# Tuning a nanobody against a RidA family protein

The starting design is a 115-residue nanobody that sits on surface loops of a RidA family protein, using all three of its binding loops (CDRs). All structures and outcomes here are computed predictions rather than laboratory measurements.

Target: MRTIRTDRAPEAIGPYSQAIVAGNLVFTAGQIPLDPATGELVQGDVAAQTERVIENLRAILEAAGSSLTKVVKTTVFLADMNDFAAMNEVYARYFGDHRPARSTVQAARLPRDVRVEIEAVAVLD

Starting nanobody: QLQLVESGGGLVQAGGSMRLSCAASRNIEYFITGWHRQAPGKQRELVAKIGRRKTYLADSVKGRFTISRDNTKNTVYLQMNSLKVEDTAVYYCAAYPSESVDEYWGQGTQVTVSS

Structure prediction before any mutation:
């Protein structure tokens, strides 16, 4: 098992890693829309938050030797399912070509009361 | 609950140095901790913060201030060097659990920089 750490994504401050590599798979921590430089939540609507989340995932995956195009599964957590269309429009800009498997669910509450959190599983190669 | 108590403030001449301390009532390893300040007539602003390893310093204090934390003492420090009159403010210690909206604040300590 290999632990991934990069300054290009928000620091993991709790008892977890930004990602773990196990065999040829990369498992990321769920990403929320924090600015990697400041650790502050980005200002904006669910679309802006989704963009920041996916960019945080990108940085972590690249540090692991993977990429967004090698993601095979995502799980999207929304504070409100009514935000699905706005989240999905941004998501499609990043994942529309290779289309990983996806679950999307509404959570009762998300860390820092964000509108969106996404975790990913990707392959190495 | 988490209680934060600042100490080390006071009066200092411009160009001088001062170290602020913030003692926490429990372990703060998984908190983002730091310092904010509020000058007379101004909004409270972030001065510095420290997560697990990463630090942030506001542009106005880079090169002059250093933040550190001792988890064995549950204490956060702000070392302030080359102090300027515009650093005069009430300085507040703050701590945030990394994944909740909870915010914990100290009562503040006055720093006054005389010319």
């Amino acid at each position: 098992m290999r632990t991934i750490r990069t300054d290009r994504a928000p620091e993991a401050i709790g008892p977890y890693s930004q990602a773990i590599v196990a065999g040829n798979l990369v498992f990321t921590a769920g990403q929320i829309p924090l600015d990697p430089a400041t650790g502050e939540l980005v200002q904006g609507d669910v679309a802006a938050q989704t963009e920041r989340v996916i960019e945080n995932l990108r940085a972590i995956l690249e540090a692991a030797g993977s990429s967004l195009t090698k993601v095979v599964k995502t799980t999207v957590f929304l504070a409100d399912m009514n935000d699905f269309a706005a989240m999905n429009e941004v998501y499609a800009r990043y994942f529309g070509d290779h289309r990983p498997a996806r679950s999307t669910v509404q959570a009762a509450r998300l860390p820092r009361d964000v509108r969106v959190e996404i975790e990913a599983v990707a392959v190495l190669d | 609950q988490l209680q934060l108590v600042e100490s080390g403030g006071g009066l200092v001449q411009a160009g001088g140095s001062m170290r602020l301390s913030c003692a926490a009532s429990r372990n703060i390893e998984y908190f983002i901790t730091g310092w904010h300040r509020q000058a007379p007539g101004k909004q409270r602003e972030l001065v510095a913060k420290i997560g697990r390893r990463k630090t942030y310093l506001a542009d106005s204090v880079k090169g002059r201030f250093t933040i550190s934390r001792d988890n064995t003492k549950n204490t956060v420090y702000l070392q302030m060097n080359s102090l300027k009159v515009e650093d005069t403010a009430v300085y507040y210690c703050a701590a945030y659990p990394s994944e909740s909206v909870d915010e914990y604040w100290g009562q503040g300590t006055q720093v006054t920089v005389s010319s």

Residues are numbered sequentially along each chain, not by an antibody scheme. CDR1 rests on the target's Ile13, Gly14 and Pro15. CDR2 hydrogen-bonds through its backbone to target Glu11 and reaches the loop from Pro36 to Glu40. CDR3 meets target Ile13 and the stretch from Pro111 to Asp113. Each round alters the running best, initially this design, and every change is in the binder.

## Round 1

What do F31Y, P97N and S98P do? Binder Phe31 grazes target Ile13, Ser98 lies against it, and Pro97 has no lasting contact.

Result: The design ranks better and becomes the running best. Tyr31 and Pro98 keep their predecessors' contacts, and Asn97 brushes target Arg112, which now meets binder Tyr96 instead of Glu99 and Val101. Proline restricts the backbone, so moving it may reshape CDR3 favorably, though no change is tested alone.

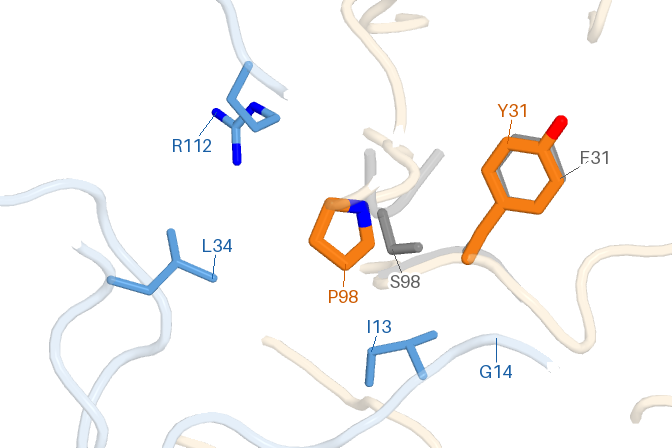
S98P and F31Y near target Ile13 and Arg112, with old side chains gray, new ones orange and target residues blue. These views use one predicted model apiece and draw its polar contacts as dashes; only those that persist from model to model count as bonds in the text.

## Round 2

How do G51P and P98T fare? Binder Gly51 in CDR2 lightly touches target Glu11 and Ile13, while Pro98 rests on that isoleucine.

Result: The modelled interaction gets weaker, and neither change is kept. Pro51 presses on target Ile13 and Thr98 shifts to target Leu34. Binder Arg52 loses its backbone bond to target Glu11, suggesting that a neighboring proline distorts CDR2.

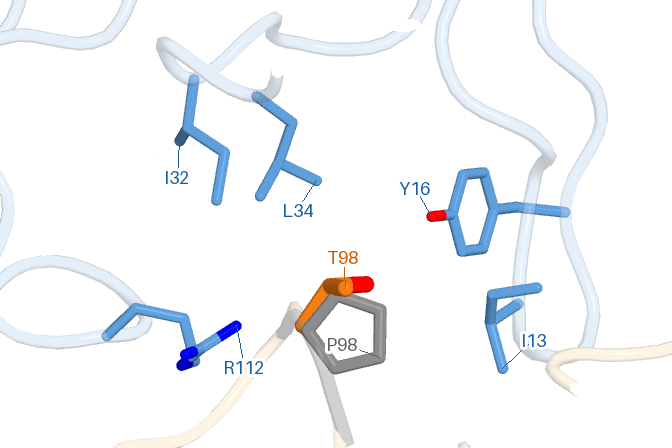
P98T beside target Ile13 and Leu34.

## Round 3

What follows from E29Y, Y30A and Y96F? In CDR1, Glu29 skims target Ile13 and Tyr30 covers target Gly14 and Pro15. In CDR3, Tyr96 leans on target Arg112.

Result: This variant ranks worse and is set aside. Phe96 retains the arginine contact, Tyr29 finds no steady partner, and Ala30 only grazes target Ile13. Aromatic rings fit well against glycine and proline, so losing that cover is a likely cost.

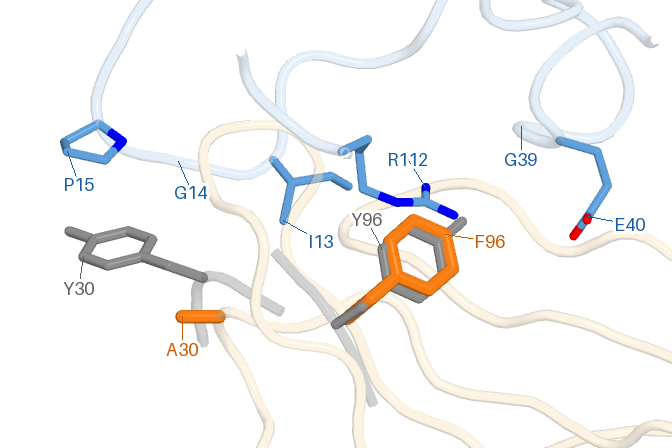
Y30A and Y96F with target Gly14, Pro15 and Arg112.

## Round 4

What happens with S100F and E103Q in CDR3? Ser100 shares a backbone-to-backbone hydrogen bond with target Arg112, and Glu103 makes no persistent contact.

Result: The pair is predicted to diminish binding and is dropped. Phe100 merely brushes target Arg112, whose backbone bond passes to binder Glu99, and Gln103 remains unengaged. The bulky ring may push the loop out of register.

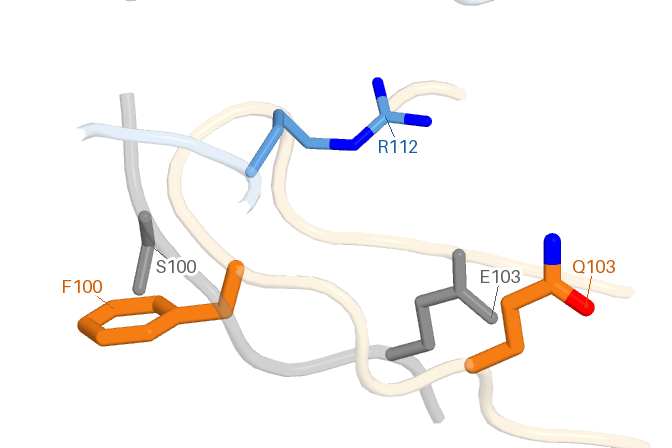
S100F and E103Q with target Arg112.

## Round 5

How does the design respond to Y30R, K49Y and V101A? Binder Tyr30 covers target Gly14 and Pro15, and Val101 contacts target Arg109. Binder Lys49 bonds to the target's Thr38 backbone and forms a salt bridge with its Glu40.

Result: It ranks far worse, so the running best stands. No reliable pose emerges from which to read new contacts. Removing contacts from all three loops at once may be too much.

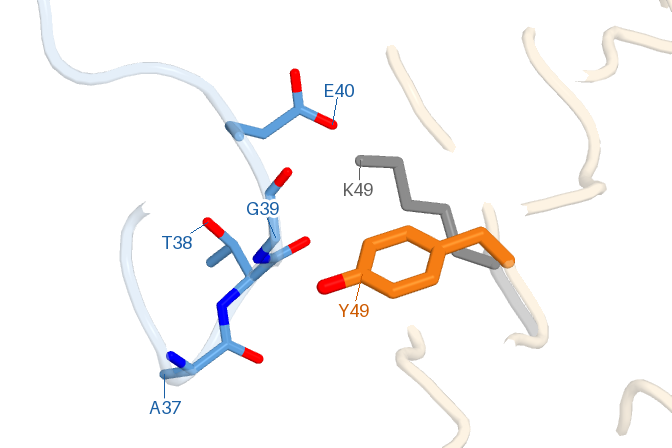
K49Y, laid onto the earlier design's pose, near target Thr38 and Glu40.

## Round 6

What about R52I and K54N in CDR2? Both old residues bond through their backbones to target Glu11. Arg52 also contacts the target's Ile13 and bonds to its Gly14 backbone, while Lys54 bonds to the target backbone at Asp7 and Pro36.

Result: The ranking is about the same, and the changes are not adopted. Ile52 preserves the contacts with target Glu11 and Ile13, suggesting that this position needs no charge. Asn54 bonds to target Asp7 and binder Asn97 gains a bond to target Ile13, perhaps offsetting the lost bonds.

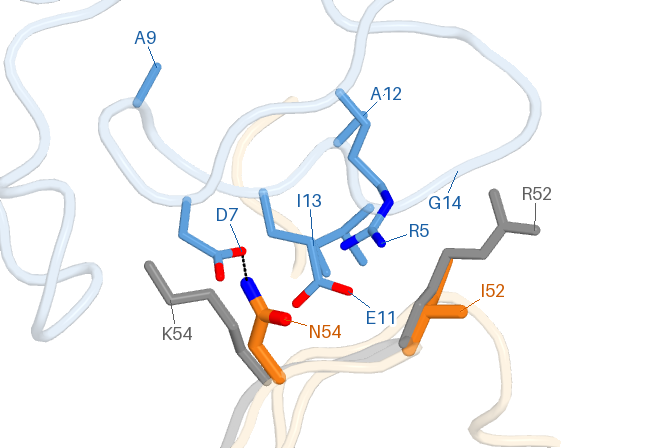
R52I and K54N among target Asp7, Glu11 and Ile13.

## Round 7

Where do I32W and G51L lead? Binder Ile32 sits against target Ile13, and Gly51 just reaches target Glu11 and Ile13.

Result: The variant is predicted to bind far more weakly and is discarded. Its placement is uncertain, but enlarging two residues that face the same target ridge plausibly crowds it.

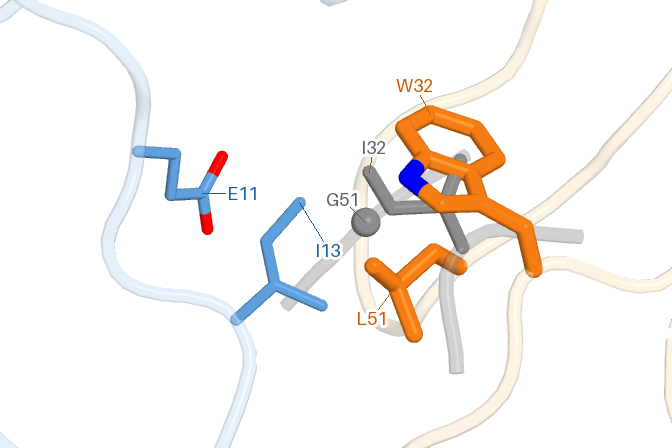
I32W and G51L near target Glu11 and Ile13.

## Round 8

What is the effect of Y30T and S100T? Binder Tyr30 lies over target Gly14 and Pro15, and Ser100 pairs its backbone with that of target Arg112.

Result: The modelled interaction gets much weaker, with no dependable pose, and neither change stays. Threonine cannot match a ring's broad surface, and its branching could also disturb CDR3. The two effects cannot be separated here.

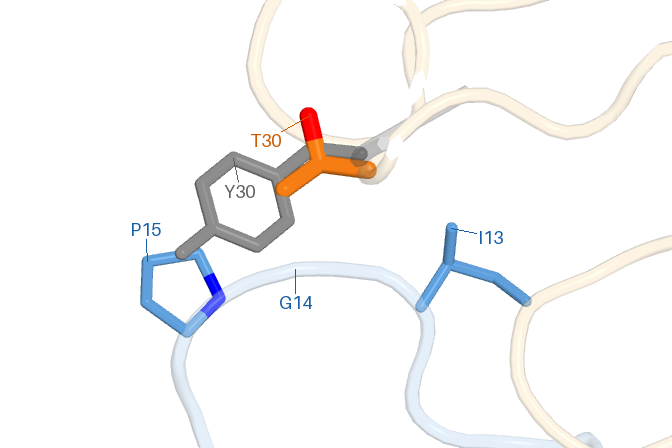
Y30T, superimposed on the earlier design's pose, beside target Gly14 and Pro15.

## Round 9

How do Y30W, K54R and E103R work out? Binder Tyr30 covers target Gly14 and Pro15, Lys54 bonds to target Asp7, Glu11 and Pro36, and Glu103 has no regular partner.

Result: Together they rank worse and are left behind. Trp30 covers the same patch, Arg54 adds a salt bridge to target Asp7, and Arg103 stays unengaged. Binder Arg52, Tyr56 and Tyr96 each lose a packing contact, which may outweigh the new bonds.

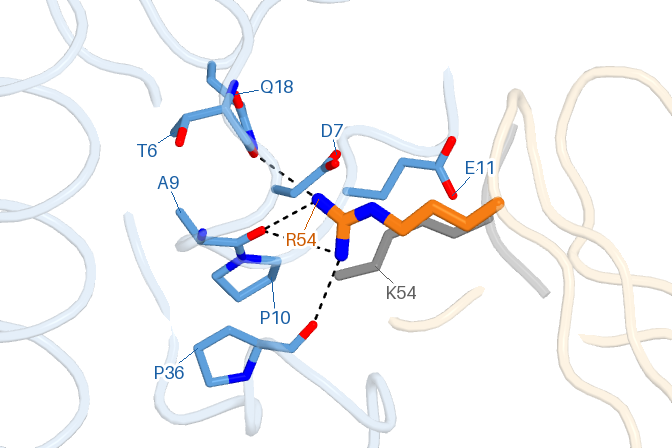
K54R with target Thr6, Asp7, Ala9 and Pro36.

## Round 10

What comes of T33V, R52L and S100G? Binder Thr33 has no stable contact, Arg52 engages target Glu11, Ile13 and Gly14, and Ser100 bonds to target Arg112.

Result: Predicted binding is essentially unchanged, and the running best remains. Val33 stays uninvolved, Leu52 holds target Glu11 and Ile13, and Gly100 keeps the bond to target Arg112. The retained hydrogen bonds use the binder's backbone, which probably explains the tolerance.

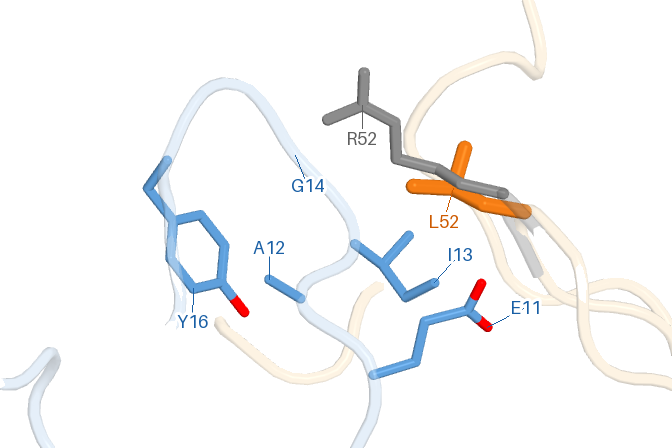
R52L alongside target Glu11, Ile13 and Gly14.

## Round 11

What do I32Y and Y96A bring? Binder Ile32 contacts target Ile13, and Tyr96 rests against target Arg112.

Result: The pair is predicted to boost binding and is carried forward. Tyr32 still meets target Ile13, and now also touches the target's Gly39 and bonds to its Glu11 backbone. Ala96 hardly reaches target Arg112. Tyrosine's combination of ring and hydroxyl is the likely benefit, although the smaller Ala96 may help make room.

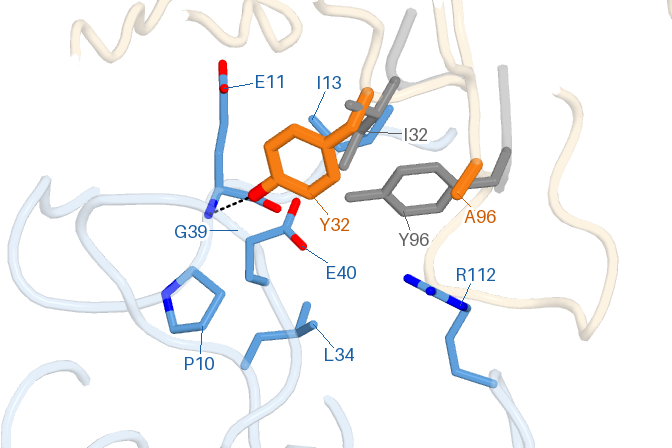
I32Y and Y96A with target Glu11, Ile13, Gly39 and Arg112.

## Round 12

How do E29I, Y30D and E99K compare? Binder Glu29 grazes target Ile13, Tyr30 spans target Ile13 to Pro15, and Glu99 lies against target Tyr16.

Result: The design ranks far worse and is not kept. Ile29 still grazes target Ile13, and Lys99 keeps its contact while adding a bond to the target's Gly30 backbone. Asp30 retains only target Gly14, and a short, charged side chain probably suits this nonpolar patch poorly.

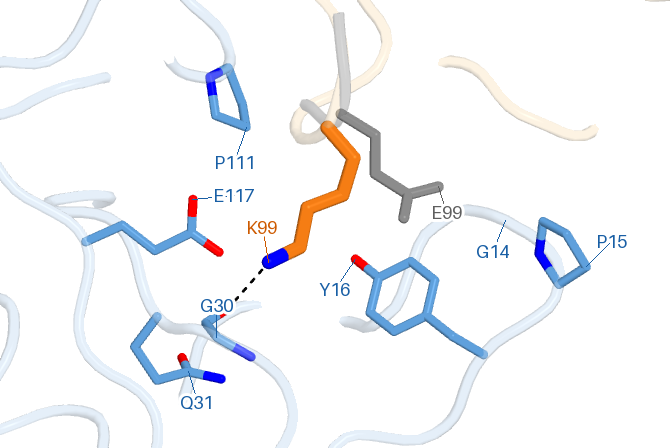
E99K near target Tyr16 and Gly30.

## Round 13

What happens when CDR2 takes K54R and Y56F? Lys54 hydrogen-bonds to target Asp7, Glu11 and Pro36, while Tyr56 leans on target Thr38.

Result: The modelled interaction gets stronger, making this the running best. Arg54 bonds to the target backbone at Asp7, Ala9 and Pro36 and forms a salt bridge with that aspartate. Phe56 still meets target Thr38. Arginine's broad, charged tip can serve several partners at once, a plausible advantage, though it is never tested alone and round 9 ranks worse with it in other company.

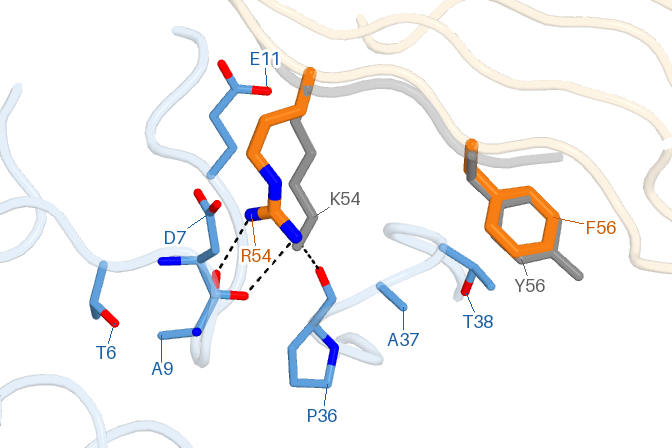
K54R and Y56F beside target Asp7, Ala9, Pro36 and Thr38.

## Round 14

What do G51E, R53S and R54K do to CDR2? Gly51 skims target Glu11 and Ile13. Arg53 lies against the like-charged target Arg5 and bonds through its backbone to target Glu11, while Arg54 pairs with target Asp7.

Result: Predicted binding is much weaker, and all three are rejected. Ser53 bonds to target Arg5 and Glu11, but Lys54 lacks the salt bridge and Glu51 brings negative charge close to target Glu11. Repulsion and the missing bridge may both contribute.

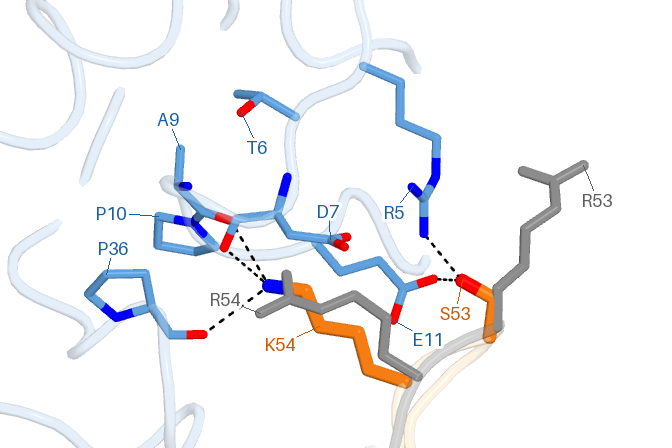
R54K and R53S with target Arg5, Asp7 and Glu11.

## Round 15

What if Y32R accompanies R54K? Binder Tyr32 touches target Ile13 and Gly39 and bonds to target Glu11. Binder Arg54 links target Asp7, Ala9 and Pro36.

Result: This combination ranks far worse and is dropped. Arg32 keeps the packing but not the hydrogen bond, and Lys54 lets go of target Asp7 and Ala9. A salt bridge between binder Glu103 and target Arg112 also disappears. The thinner polar network is the probable cause.

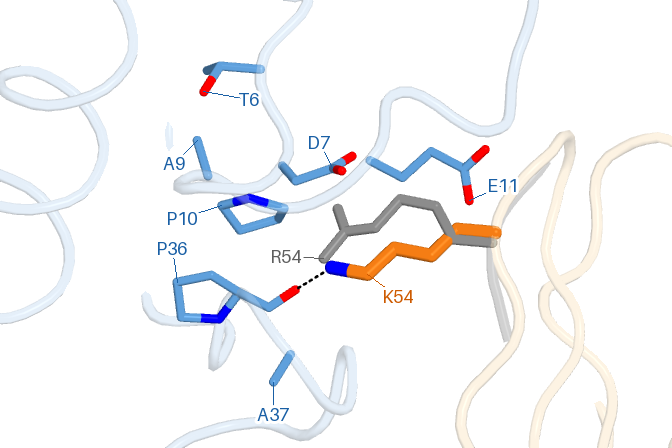
R54K near target Asp7, Ala9 and Pro36.

## Round 16

How do K49L, P98D and E99Y play out? Binder Lys49 bonds to target Thr38 and Glu40, Pro98 rests on target Ile13, and Glu99 contacts target Tyr16.

Result: They are predicted to diminish binding sharply, so none is retained. Asp98 gains a bond to target Tyr16 and Tyr99 reaches target Pro111, but Leu49 only rests on target Thr38. Losing the salt bridge and placing a charge against target Ile13 may outweigh the gains.

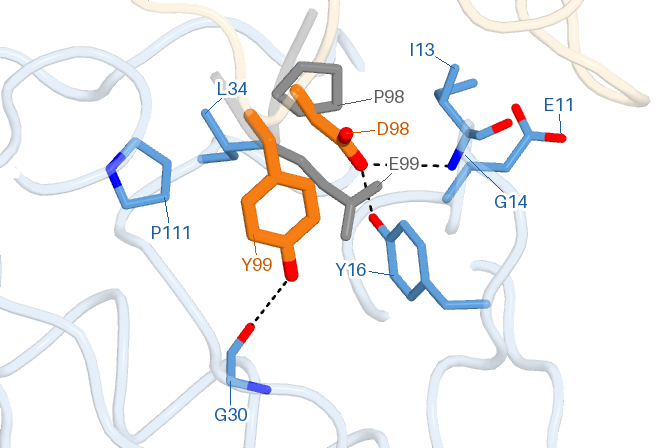
P98D and E99Y among target Ile13, Tyr16 and Pro111.

## Round 17

What follows from Y31W, G51R and E103T? Binder Tyr31 brushes target Ile13, Gly51 grazes target Glu11 and Ile13, and Glu103 forms a salt bridge with target Arg112.

Result: The variant ranks far worse, cannot be placed with confidence, and is set aside. Crowding at binder position 51 and removal of the bridging charge are both possible causes.

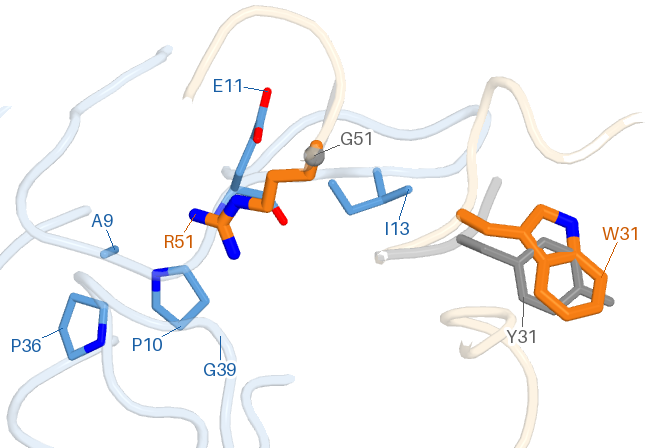
G51R and Y31W, overlaid on the earlier design's pose, near target Glu11 and Ile13.

## Round 18

What about Y32L together with G51R? Binder Tyr32 bonds to target Glu11 and contacts target Ile13 and Gly39, while Gly51 lightly touches the first two.

Result: The modelled interaction gets far weaker, leaving the running best in place. There is no trustworthy pose, but leucine has no hydroxyl to offer, and arginine probably overfills the space beside the target loop.

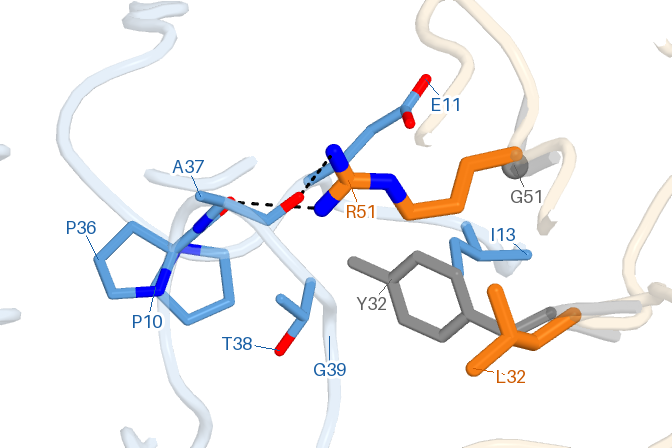
G51R and Y32L with target Glu11, Ile13 and Gly39.

## The overall best design

The design from round 13 ranks far better than the start, and its interface is confidently predicted. It carries F31Y, I32Y, K54R, Y56F, Y96A, P97N and S98P.

Final sequence: QLQLVESGGGLVQAGGSMRLSCAASRNIEYYYTGWHRQAPGKQRELVAKIGRRRTFLADSVKGRFTISRDNTKNTVYLQMNSLKVEDTAVYYCAAANPESVDEYWGQGTQVTVSS

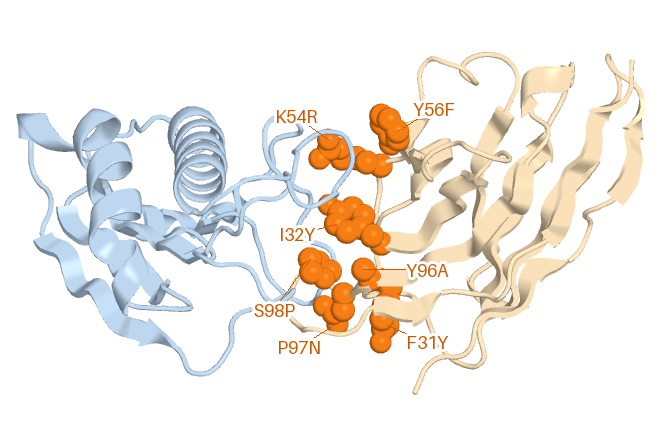
The whole final complex, with the target pale blue, the binder pale orange and side chains that differ from the start as orange spheres.

## What does this target want from a binder?

The predictions favor a close fit around the target loop from Glu11 to Pro15, although the grouped changes make each residue's role an inference. Binder Tyr30 lays a ring over its glycine and proline, while Tyr32 and Pro98 meet its isoleucine, with Tyr32 adding a hydrogen bond to the target backbone.

Around that center, the models favor complementary charges: binder Arg54 with target Asp7, Lys49 with target Glu40, and Glu103 with target Arg112. Binder Phe56 and framework Leu46 add nonpolar contact with target Thr38. Binder positions that bond through their backbone appear more forgiving, with 52 accepting arginine, isoleucine or leucine, and 100 accepting the small serine or glycine.

The predictions argue against replacing binder Tyr30, adding any side chain at Gly51, enlarging Ser100, or giving up the salt bridges and the Tyr32 hydroxyl. Every variant that does so ranks worse, even when it gains contacts elsewhere.